The nanobody in this story covers a patch where strands, loops and a helix of its target come together, a mostly greasy surface with a positively charged lysine at one side. The target is pyridoxamine 5'-phosphate oxidase from Heliobacterium, possibly just one domain of it. Enzymes of this name make the active form of vitamin B6. Everything below is computed: the structures are models, and "better" or "worse" reflects the predicted quality of the interface, with no experiment behind it.

Target sequence: MKEAIEFLNAHKTGCFATVENGKPRVRPWAFMLEDGGKFWFCTANNKDVYRQLKENPHMEFTSWEVFTIFRISGEVKFSQDIEMKKKILEENPGLKSLYGANDPVFEIFYLEHGNISFAGKTYEF
Starting nanobody sequence: QVQLQESGGGLVQPGGSLRLSCAASGTISGLDNMGWYRQAPGKERELVASILDFVPITYAESVEGRFTISRDNVKNTLYLQMNSLKPEDTAMYYCRDLETDSWGQGTQVTVSS

This is the structural model for those sequences.
Amino acid sequence: MKEAIEFLNAHKTGCFATVENGKPRVRPWAFMLEDGGKFWFCTANNKDVYRQLKENPHMEFTSWEVFTIFRISGEVKFSQDIEMKKKILEENPGLKSLYGANDPVFEIFYLEHGNISFAGKTYEF
Amino acid sequence: QVQLQESGGGLVQPGGSLRLSCAASGTISGLDNMGWYRQAPGKERELVASILDFVPITYAESVEGRFTISRDNVKNTLYLQMNSLKPEDTAMYYCRDLETDSWGQGTQVTVSS
């Protein structure tokens, strides 16, 4: 799993899938960071992604390079941890120019349990 | 339908700075798929910087490290901070909403000694 996380950190931009009324929705999105076995992402509470995840927490994210594919899936949990919001913004300077840690619309969420697929191997965590 | 209005252009010496603004109206949910473009005389319009919310910001290679895109979510305003300006940056600058393919009227930036 170390190699899968290294790949994810090198290829943070990909496609993020959610469910809306039993139908798939997908858009480009970025992974933020892994910390303590949690895989962190963010959104804003005025976005379709937020509404969709609040109604159905199932997601899948994929990123890739040439013929190498990473996938992660599971059920997300939202967090109000201000210190984690600050960490995410500090590690992602472009995002910091668009949102502040205290912006009431800025939301963070994570996967703590799920499945990773990478380089022909599958990991349950 | 979104309406876009650029401002902040002007005449500046090489090495100077300008901050462009793009005020949006008609779209409440914000500026999450937006771009700054420029068109120099006799040339085609080219991408300068773009945002897609929660995806890393894209900059043209010629402006990377000198220009910064940012946003005020309360004012529904997109910004382009332009530092270390060069004569090659002289152009009409436009903001664009990529979701609706809407353009502003443009603001002129002229970098001249």
């Amino acid at each position: 799993m170390k190699e899968a996380i290294e790949f994810l950190n090198a290829h943070k931009t990909g496609c993020f899938a959610t469910v809306e009324n039993g139908k798939p929705r997908v858009r480009p999105w970025a992974f933020m960071l892994e910390d303590g076995g949690k895989f962190w992402f963010c959104t804003a509470n005025n976005k379709d992604v937020y509404r969709q995840l609040k109604e159905n927490p199932h997601m899948e994210f994929t990123s890739w390079e040439v013929f190498t594919i990473f996938r992660i899936s599971g059920e997300v949990k939202f967090s109000q941890d201000i210190e984690m919001k600050k960490k995410i913004l500090e590690e992602n300077p472009g995002l910091k120019s668009l949102y502040g840690a205290n912006d009431p619309v800025f939301e963070i969420f994570y996967l703590e349990h799920g499945n990773i697929s990478f380089a022909g191997k599958t990991y349950e965590f | 339908q979104v309406q876009l209005q650029e401002s902040g252009g002007g005449l500046v010496q090489p090495g100077g700075s300008l901050r462009l603004s793009c005020a949006a109206s008609g779209t409440i949910s914000g500026l999450d798929n937006m771009g700054w473009y420029r068109q120099a005389p006799g040339k085609e319009r080219e991408l300068v910087a773009s945002i897609l919310d929660f995806v890393p910001i894209t900059y043209a290679e010629s402006v990377e490290g000198r220009f910064t895109i940012s946003r005020d979510n309360v004012k529904n305003t997109l910004y382009l901070q332009m530092n270390s300006l060069k004569p090659e940056d002289t152009a009409m600058y436009y903001c664009r909403d990529l979701e609706t393919d809407s353009w502003g009227q443009g603001t002129q930036v002229t970098v001249s000694s």

Residues are numbered sequentially along each chain as shown, so antibody numbering schemes won't match. In the starting model, the binder's CDR2 does most of the work. Binder D53 forms a salt bridge with target K47 and a hydrogen bond with target Y99. Next to it, F54 fills a greasy pocket lined by target W29, C42, L95 and Y99, while L52, V55, P56 and I57 spread over the surface around it. D32 in CDR1 makes a second salt bridge to K47. Framework residues I69, S70, R71 and N73 hold the target's S97 and L98 from the side. Each edit below is made on the best design so far, the parent.

Does V55I confer improved recognition of the target? Binder V55, in CDR2, sits against target P28 and W29, and the edit makes this greasy side chain slightly larger.

Prediction: No, recognition worsens. I55 keeps P28 and W29 and reaches target T13 as well, but the neighboring binder residue P56 loses its own contact with T13. The extra bulk probably takes space that was already in use. The parent stays as it was.

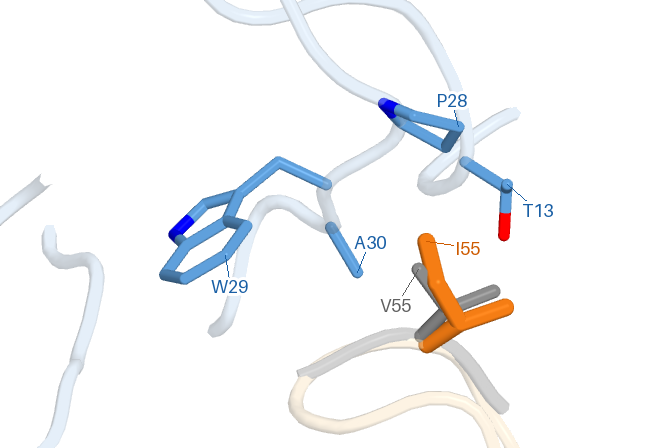
Close-up of V55I, with the old side chain in gray, the new one in orange and target residues T13, P28, W29 and A30 in blue. The close-ups each come from a single predicted structure, whose polar contacts are dashed; the text follows the consensus of the predictions, so the two can differ.

Which direction does binding move with F54E? Binder F54 is buried among target W29, C42, T43, A44, K47, L95, Y99 and F106, and its backbone hydrogen-bonds with the backbone of target A30.

Prediction: Downward, and by a lot. The model no longer settles on a reliable placement for the binder, so there are no new contacts to read. The likely reason is that glutamate brings a negative charge into a pocket that had held a greasy aromatic ring. The parent keeps F54.

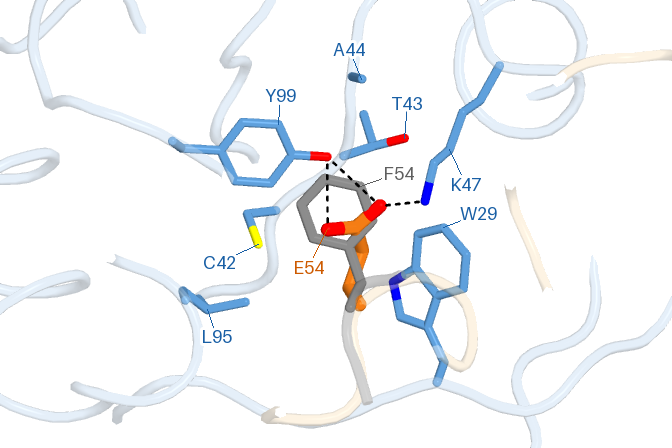
Close-up of F54E with target residues W29, C42, T43, A44, K47, L95 and Y99.

Describe the change in predicted affinity resulting from S29L+L52G. Binder S29, in CDR1, makes only a glancing contact with target N46, while L52, in CDR2, rests on target P28.

Prediction: Predicted affinity falls sharply. Again the modelled binding position is not dependable. Glycine has no side chain to cover P28, which may be part of the problem, but the two edits came together and neither can be blamed alone. The parent is unchanged.

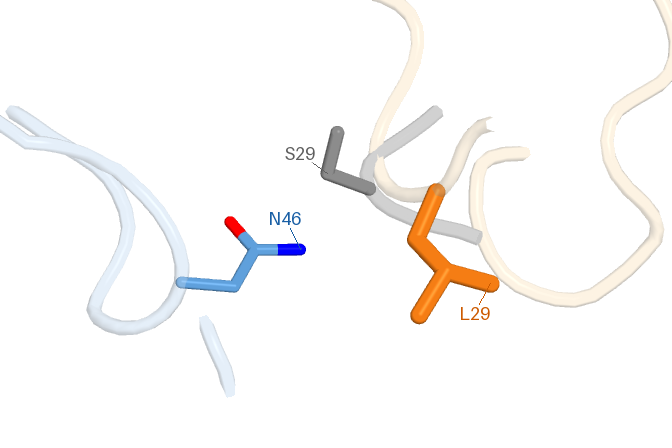
Close-up of S29L, laid onto the earlier design's pose, with target residue N46.

Does D53F+F54I+I57S improve binding to the target? In the parent, D53 has its salt bridge to target K47 and its hydrogen bond to target Y99, F54 fills the greasy pocket, and I57 covers target G94.

Prediction: No, it makes binding worse. The model gives no trustworthy contacts for the new residues. Phenylalanine carries no charge, so the salt bridge from position 53 cannot form, and that loss is a plausible contributor among three simultaneous edits. The parent carries on.

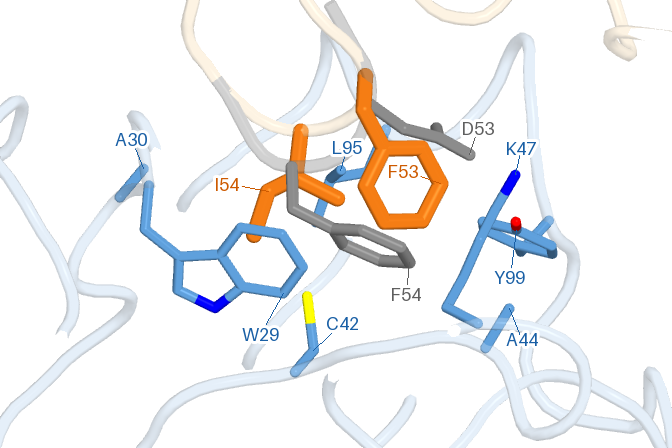
Close-up of D53F and F54I with target residues W29, A30, C42, A44, K47, L95 and Y99.

Would the S29N+D53M+F54S variant be preferred over the parent for engaging the target? S29 brushes target N46, D53 pairs with target K47 and Y99, and F54 occupies the pocket beside them.

Prediction: No, the parent binds better, by a wide margin. No reliable placement emerges for the variant. Methionine cannot replace aspartate's charge, and serine is much smaller than phenylalanine, so both CDR2 edits probably hurt, though the design can't divide the damage between them. The parent stays.

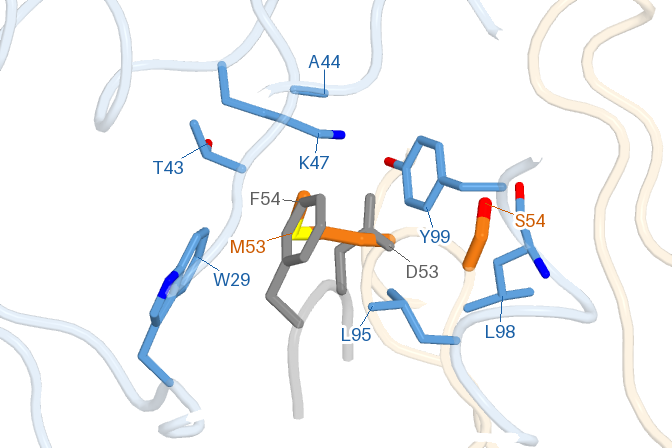
Close-up of D53M and F54S, laid onto the earlier design's pose, with target residues W29, T43, A44, K47, L95, L98 and Y99.

I would appreciate it if you could let me know whether the G30S+P56Q substitution tends to improve or spoil binding to the target. Binder G30, in CDR1, has no steady contact with the target, while P56, in CDR2, sits against target T13.

Prediction: It tends to improve it. The contacts don't explain why. S30 only grazes target K47, Q56 has no lasting contact of its own, and the backbone hydrogen bond between binder R71 and target S97 disappears. The gain belongs to the pair, and this variant becomes the new parent.

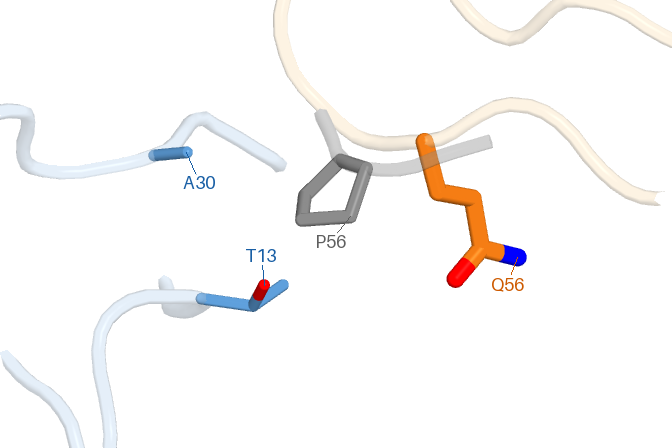
Close-up of P56Q with target residues T13 and A30.

Does D53Y+I57L confer improved recognition of the target? D53 still bridges to target K47 and hydrogen-bonds to Y99, and I57 now lies against both G94 and L98 of the target.

Prediction: No, recognition worsens badly, and the modelled placement is unreliable. Tyrosine is polar at its tip but carries no negative charge to offer K47, which is the likeliest weakness. I57L changed at the same time, so its share is unknown. The parent holds.

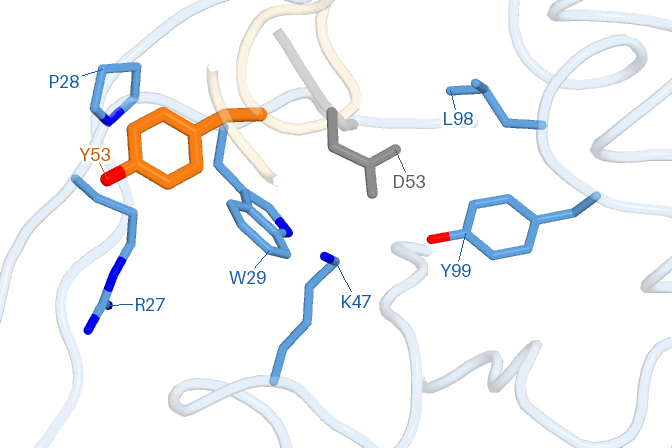
Close-up of D53Y with target residues R27, P28, W29, K47, L98 and Y99.

Which direction does binding move with D32E? Binder D32, in CDR1, makes a salt bridge with target K47, and the edit keeps the negative charge on a slightly longer side chain.

Prediction: Nowhere; it stays flat. E32 makes the same salt bridge, and the R71 backbone hydrogen bond to target S97 returns. Keeping the charge probably explains why so little changes. With no gain to carry forward, the parent keeps D32.

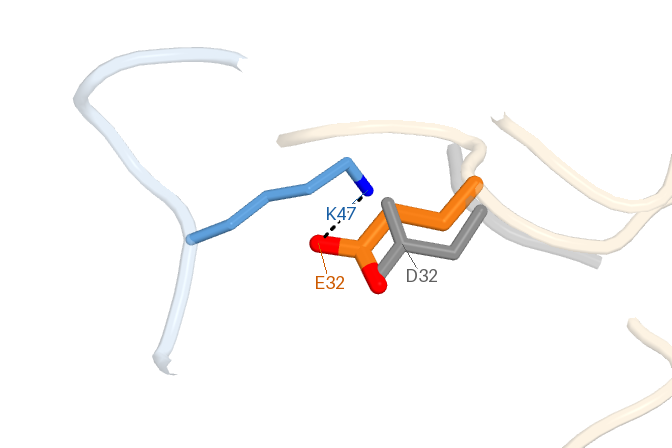
Close-up of D32E with target residue K47.

Describe the change in predicted affinity resulting from F54P. Binder F54 still fills the pocket formed by target W29, C42, T43, A44, K47, L95, Y99 and F106, with a backbone hydrogen bond to A30.

Prediction: Predicted affinity rises. That may surprise, because P54 touches only W29 and the bond to A30 is gone. The neighbors make up some of the difference: D53 reaches target L98, V55 reaches T13, and R71 regains its backbone bond to S97, although D53 rests less closely on K47. Proline's ring restricts the backbone, so a better-held loop is a reasonable guess. This is the new parent.

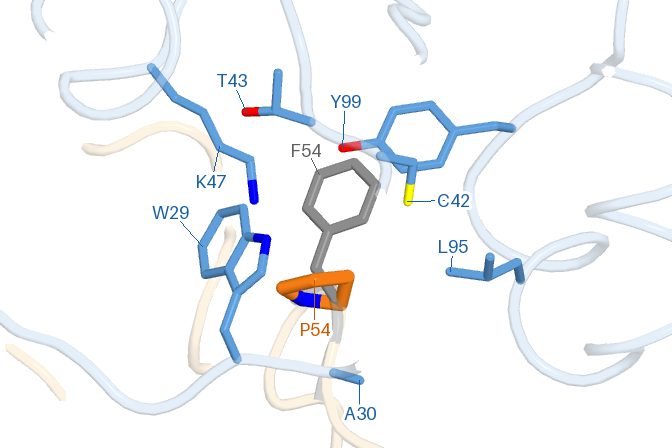
Close-up of F54P with target residues W29, A30, C42, T43, K47, L95 and Y99.

Does D53N improve binding to the target? D53 now has its salt bridge to target K47, its hydrogen bond to Y99 and a contact with L98, and asparagine is nearly the same size.

Prediction: No, it makes binding much worse, and the model loses a dependable placement. With size almost constant, the missing negative charge is the natural suspect, since asparagine cannot form a salt bridge with K47. D53 stays in the parent.

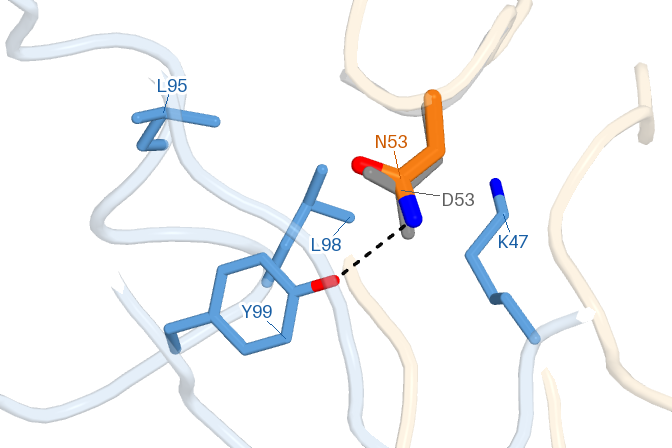
Close-up of D53N with target residues K47, L95, L98 and Y99.

Would the D32N+D53N+V55I variant be preferred over the parent for engaging the target? D32 and D53 both bridge to target K47, while V55 lies against target T13, P28 and W29.

Prediction: No, the parent binds far better. No trustworthy contacts remain to compare. Both negative charges facing K47 are gone, and D53N alone was already predicted to be very damaging, so what the other two edits add can't be told. The parent is unchanged.

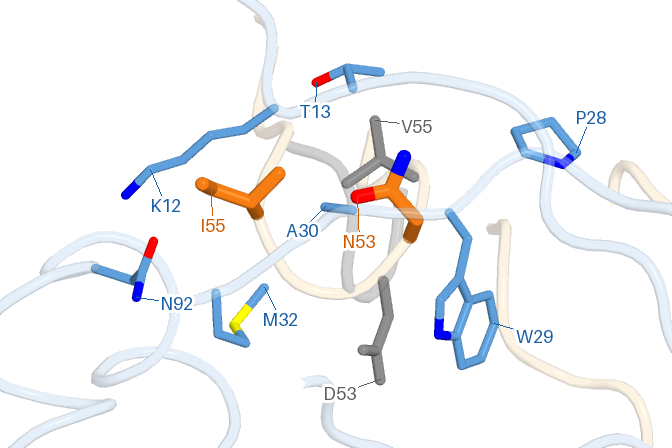
Close-up of D53N and V55I with target residues K12, T13, P28, W29, A30, M32 and N92.

I would appreciate it if you could let me know whether the D53Q substitution tends to improve or spoil binding to the target. The aspartate's partners are the same as before: target K47, L98 and Y99.

Prediction: It tends to spoil it, severely, with no reliable placement in the model. Glutamine is polar and longer than asparagine, but equally uncharged. The extra reach doesn't rescue the design, which again points to the charge. The parent keeps D53.

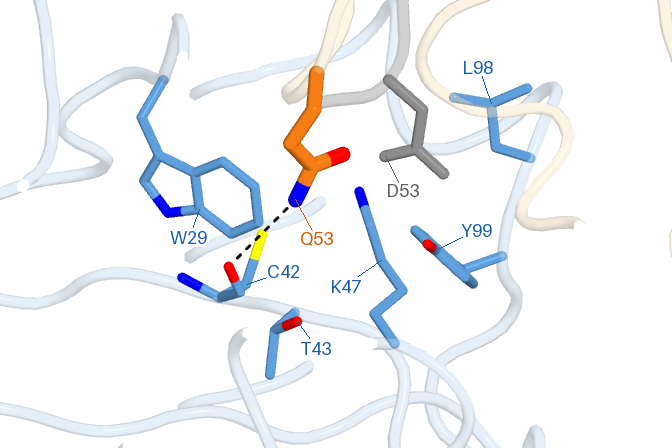
Close-up of D53Q with target residues W29, C42, T43, K47, L98 and Y99.

Does P54W+I57V confer improved recognition of the target? Binder P54 touches only target W29, leaving the pocket beside it open for a large aromatic ring, and I57 covers target G94 and L98.

Prediction: No, recognition worsens greatly. W54 does fill the pocket, meeting W29, C42, T43, A44, L95, Y99 and F106 and restoring the backbone bond to A30. But D53 loses its salt bridge to K47 and its contacts with L98 and Y99, and V57 no longer reaches L98. The big ring may fill the pocket at D53's expense, though I57V could contribute. The parent stays.

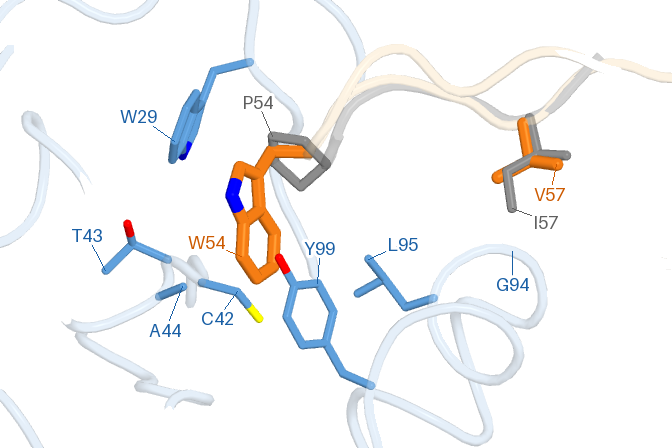
Close-up of P54W and I57V with target residues W29, C42, T43, A44, G94, L95 and Y99.

Which direction does binding move with S30T+P54I+V55L? S30 grazes target N46, P54 sits on target W29, and V55 touches target T13, P28 and W29.

Prediction: Downward, steeply. I54 adds contacts with C42 and L95, L55 swaps T13 for A30, and binder N73 gains Y99, while T30 changes nothing visible. Against that, D53 loses L98. More greasy contact doesn't bring a better prediction here, and the contacts alone don't account for so large a drop. The parent remains.

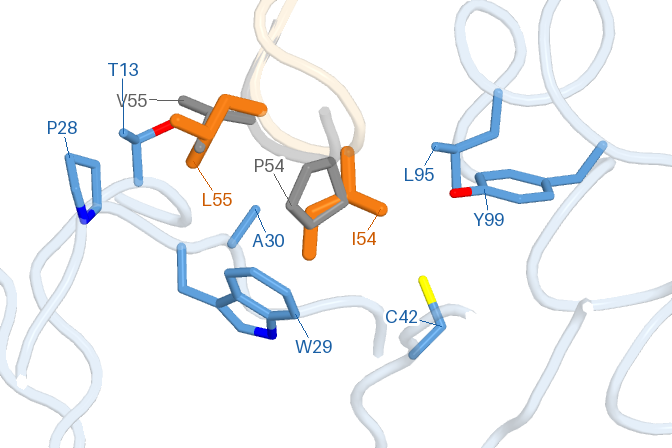
Close-up of P54I and V55L with target residues T13, P28, W29, A30, C42, L95 and Y99.

Describe the change in predicted affinity resulting from L52D. Binder L52, in CDR2, now makes only a light contact with target P28.

Prediction: Predicted affinity falls. D52 has no steady contact with the target at all. A charged side chain is probably a poor match for the greasy proline that leucine was covering, even lightly. The parent keeps L52.

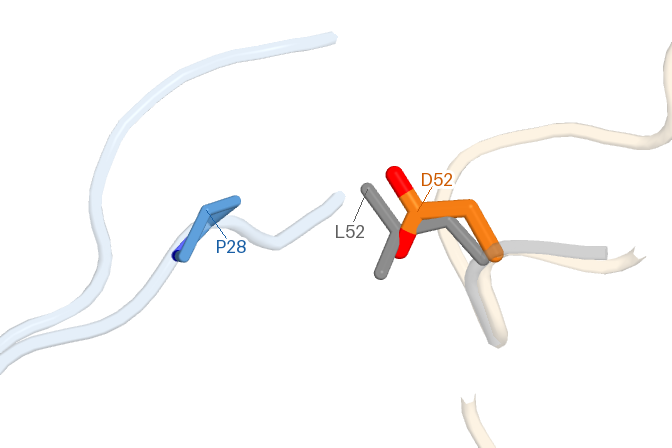
Close-up of L52D with target residue P28.

Does L52V+P54L improve binding to the target? L52 lightly covers target P28, and P54 rests on target W29.

Prediction: No, it makes binding far worse. L54 reaches into the pocket, touching W29, C42, T43, K47 and Y99, but the shorter V52 loses P28 and D53 loses L98. Either loss could matter, and the two edits can't be separated. The parent stays put.

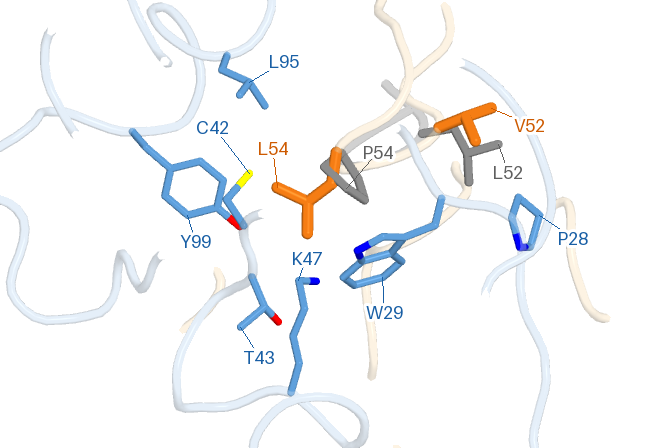
Close-up of L52V and P54L with target residues P28, W29, C42, T43, K47, L95 and Y99.

Would the S30G+T58I+D101M variant be preferred over the parent for engaging the target? S30 only skims target N46, while T58 in CDR2 and D101 in CDR3 have no steady contact with the target.

Prediction: No; neither binds better. G30 skims N46 just as S30 did, and I58 and M101 still touch nothing lasting. Positions this far from the action probably have little influence, although small opposing effects could cancel. The parent is retained.

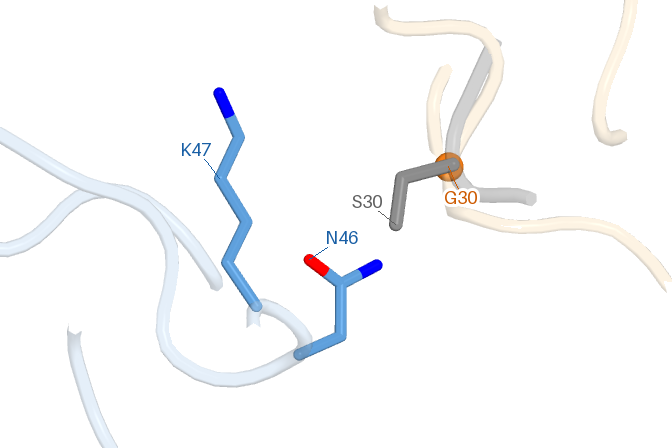
Close-up of S30G with target residues N46 and K47.

I would appreciate it if you could let me know whether the D32E+N33Y+I57P substitution tends to improve or spoil binding to the target. D32 bridges to target K47, N33 in CDR1 has no steady contact, and I57 covers target G94 and L98.

Prediction: It tends to improve it. P57 keeps G94 and L98, and Y33 lightly meets target R27 and P28. E32 still touches K47 but loses the salt bridge, and V55 lets go of P28. The clearest gain is next door: Q56 now reaches target N92, and its side chain hydrogen-bonds to the backbone of G94. D53 also closes in on K47. Credit belongs to the trio, which becomes the parent.

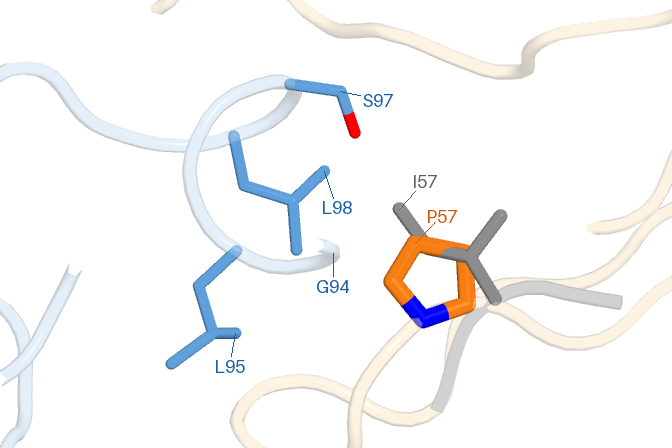
Close-up of I57P with target residues G94, L95, S97 and L98.

Does P57V confer improved recognition of the target? P57 sits on target G94 and L98, beside the Q56 side chain and its bond to G94.

Prediction: No, recognition worsens. V57 keeps L98 but loses G94, and Q56 loses its hydrogen bond and its contacts with N92 and G94. V55 regains P28, which evidently isn't enough. Proline's restricted backbone may help hold Q56 in place. The parent therefore keeps P57.

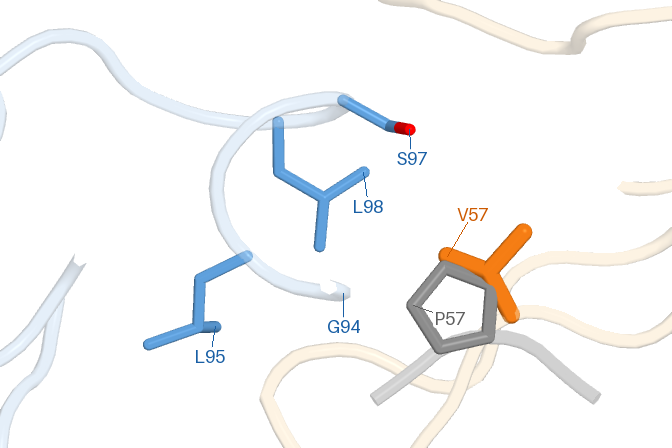
Close-up of P57V with target residues G94, L95, S97 and L98.

The best design overall is thus the one carrying G30S+D32E+N33Y+F54P+P56Q+I57P, predicted to bind far better than the starting nanobody.

Final nanobody sequence: QVQLQESGGGLVQPGGSLRLSCAASGTISSLEYMGWYRQAPGKERELVASILDPVQPTYAESVEGRFTISRDNVKNTLYLQMNSLKPEDTAMYYCRDLETDSWGQGTQVTVSS

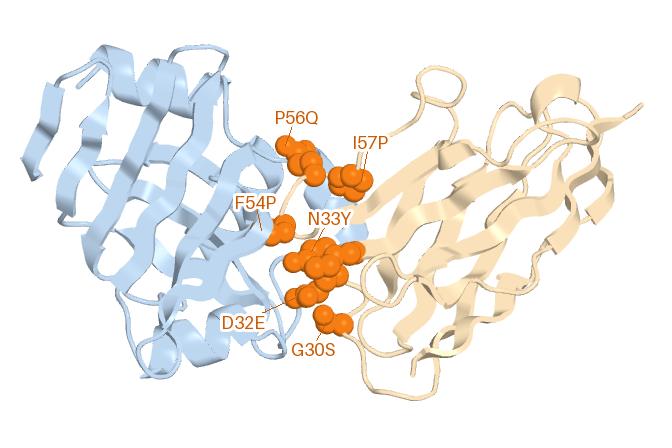
The whole final complex, with the target in pale blue, the binder in pale orange and the side chains that differ from the start as orange spheres.

So what does this target want from a binder? Above all, the predictions favor a negative charge at binder position 53, facing target K47 and Y99. Every replacement tried there did worse, and asparagine and glutamine did far worse on their own. An acid at position 32 also suits K47. Aspartate and glutamate were interchangeable when swapped alone, while a neutral residue was tried only alongside the loss of D53.

At position 54, the predictions favor a compact proline on target W29. It beat phenylalanine directly, and glutamate did far worse than phenylalanine. Tryptophan, isoleucine and leucine all gained pocket contacts and still did far worse, though always with other edits. Filling the pocket is not a goal in itself, especially if D53 loses its partners.

Around that center, modest greasy side chains look best: leucine at 52 over target P28, where aspartate was worse, and valine at 55, where isoleucine was worse in the original setting. At 57, proline beat valine directly, and it accompanies a glutamine at 56 that can bond to the backbone of G94. Binder I69, S70, R71 and N73 support the edge of the site around S97 and L98. They were never edited, so keeping them is the cautious choice rather than a tested one.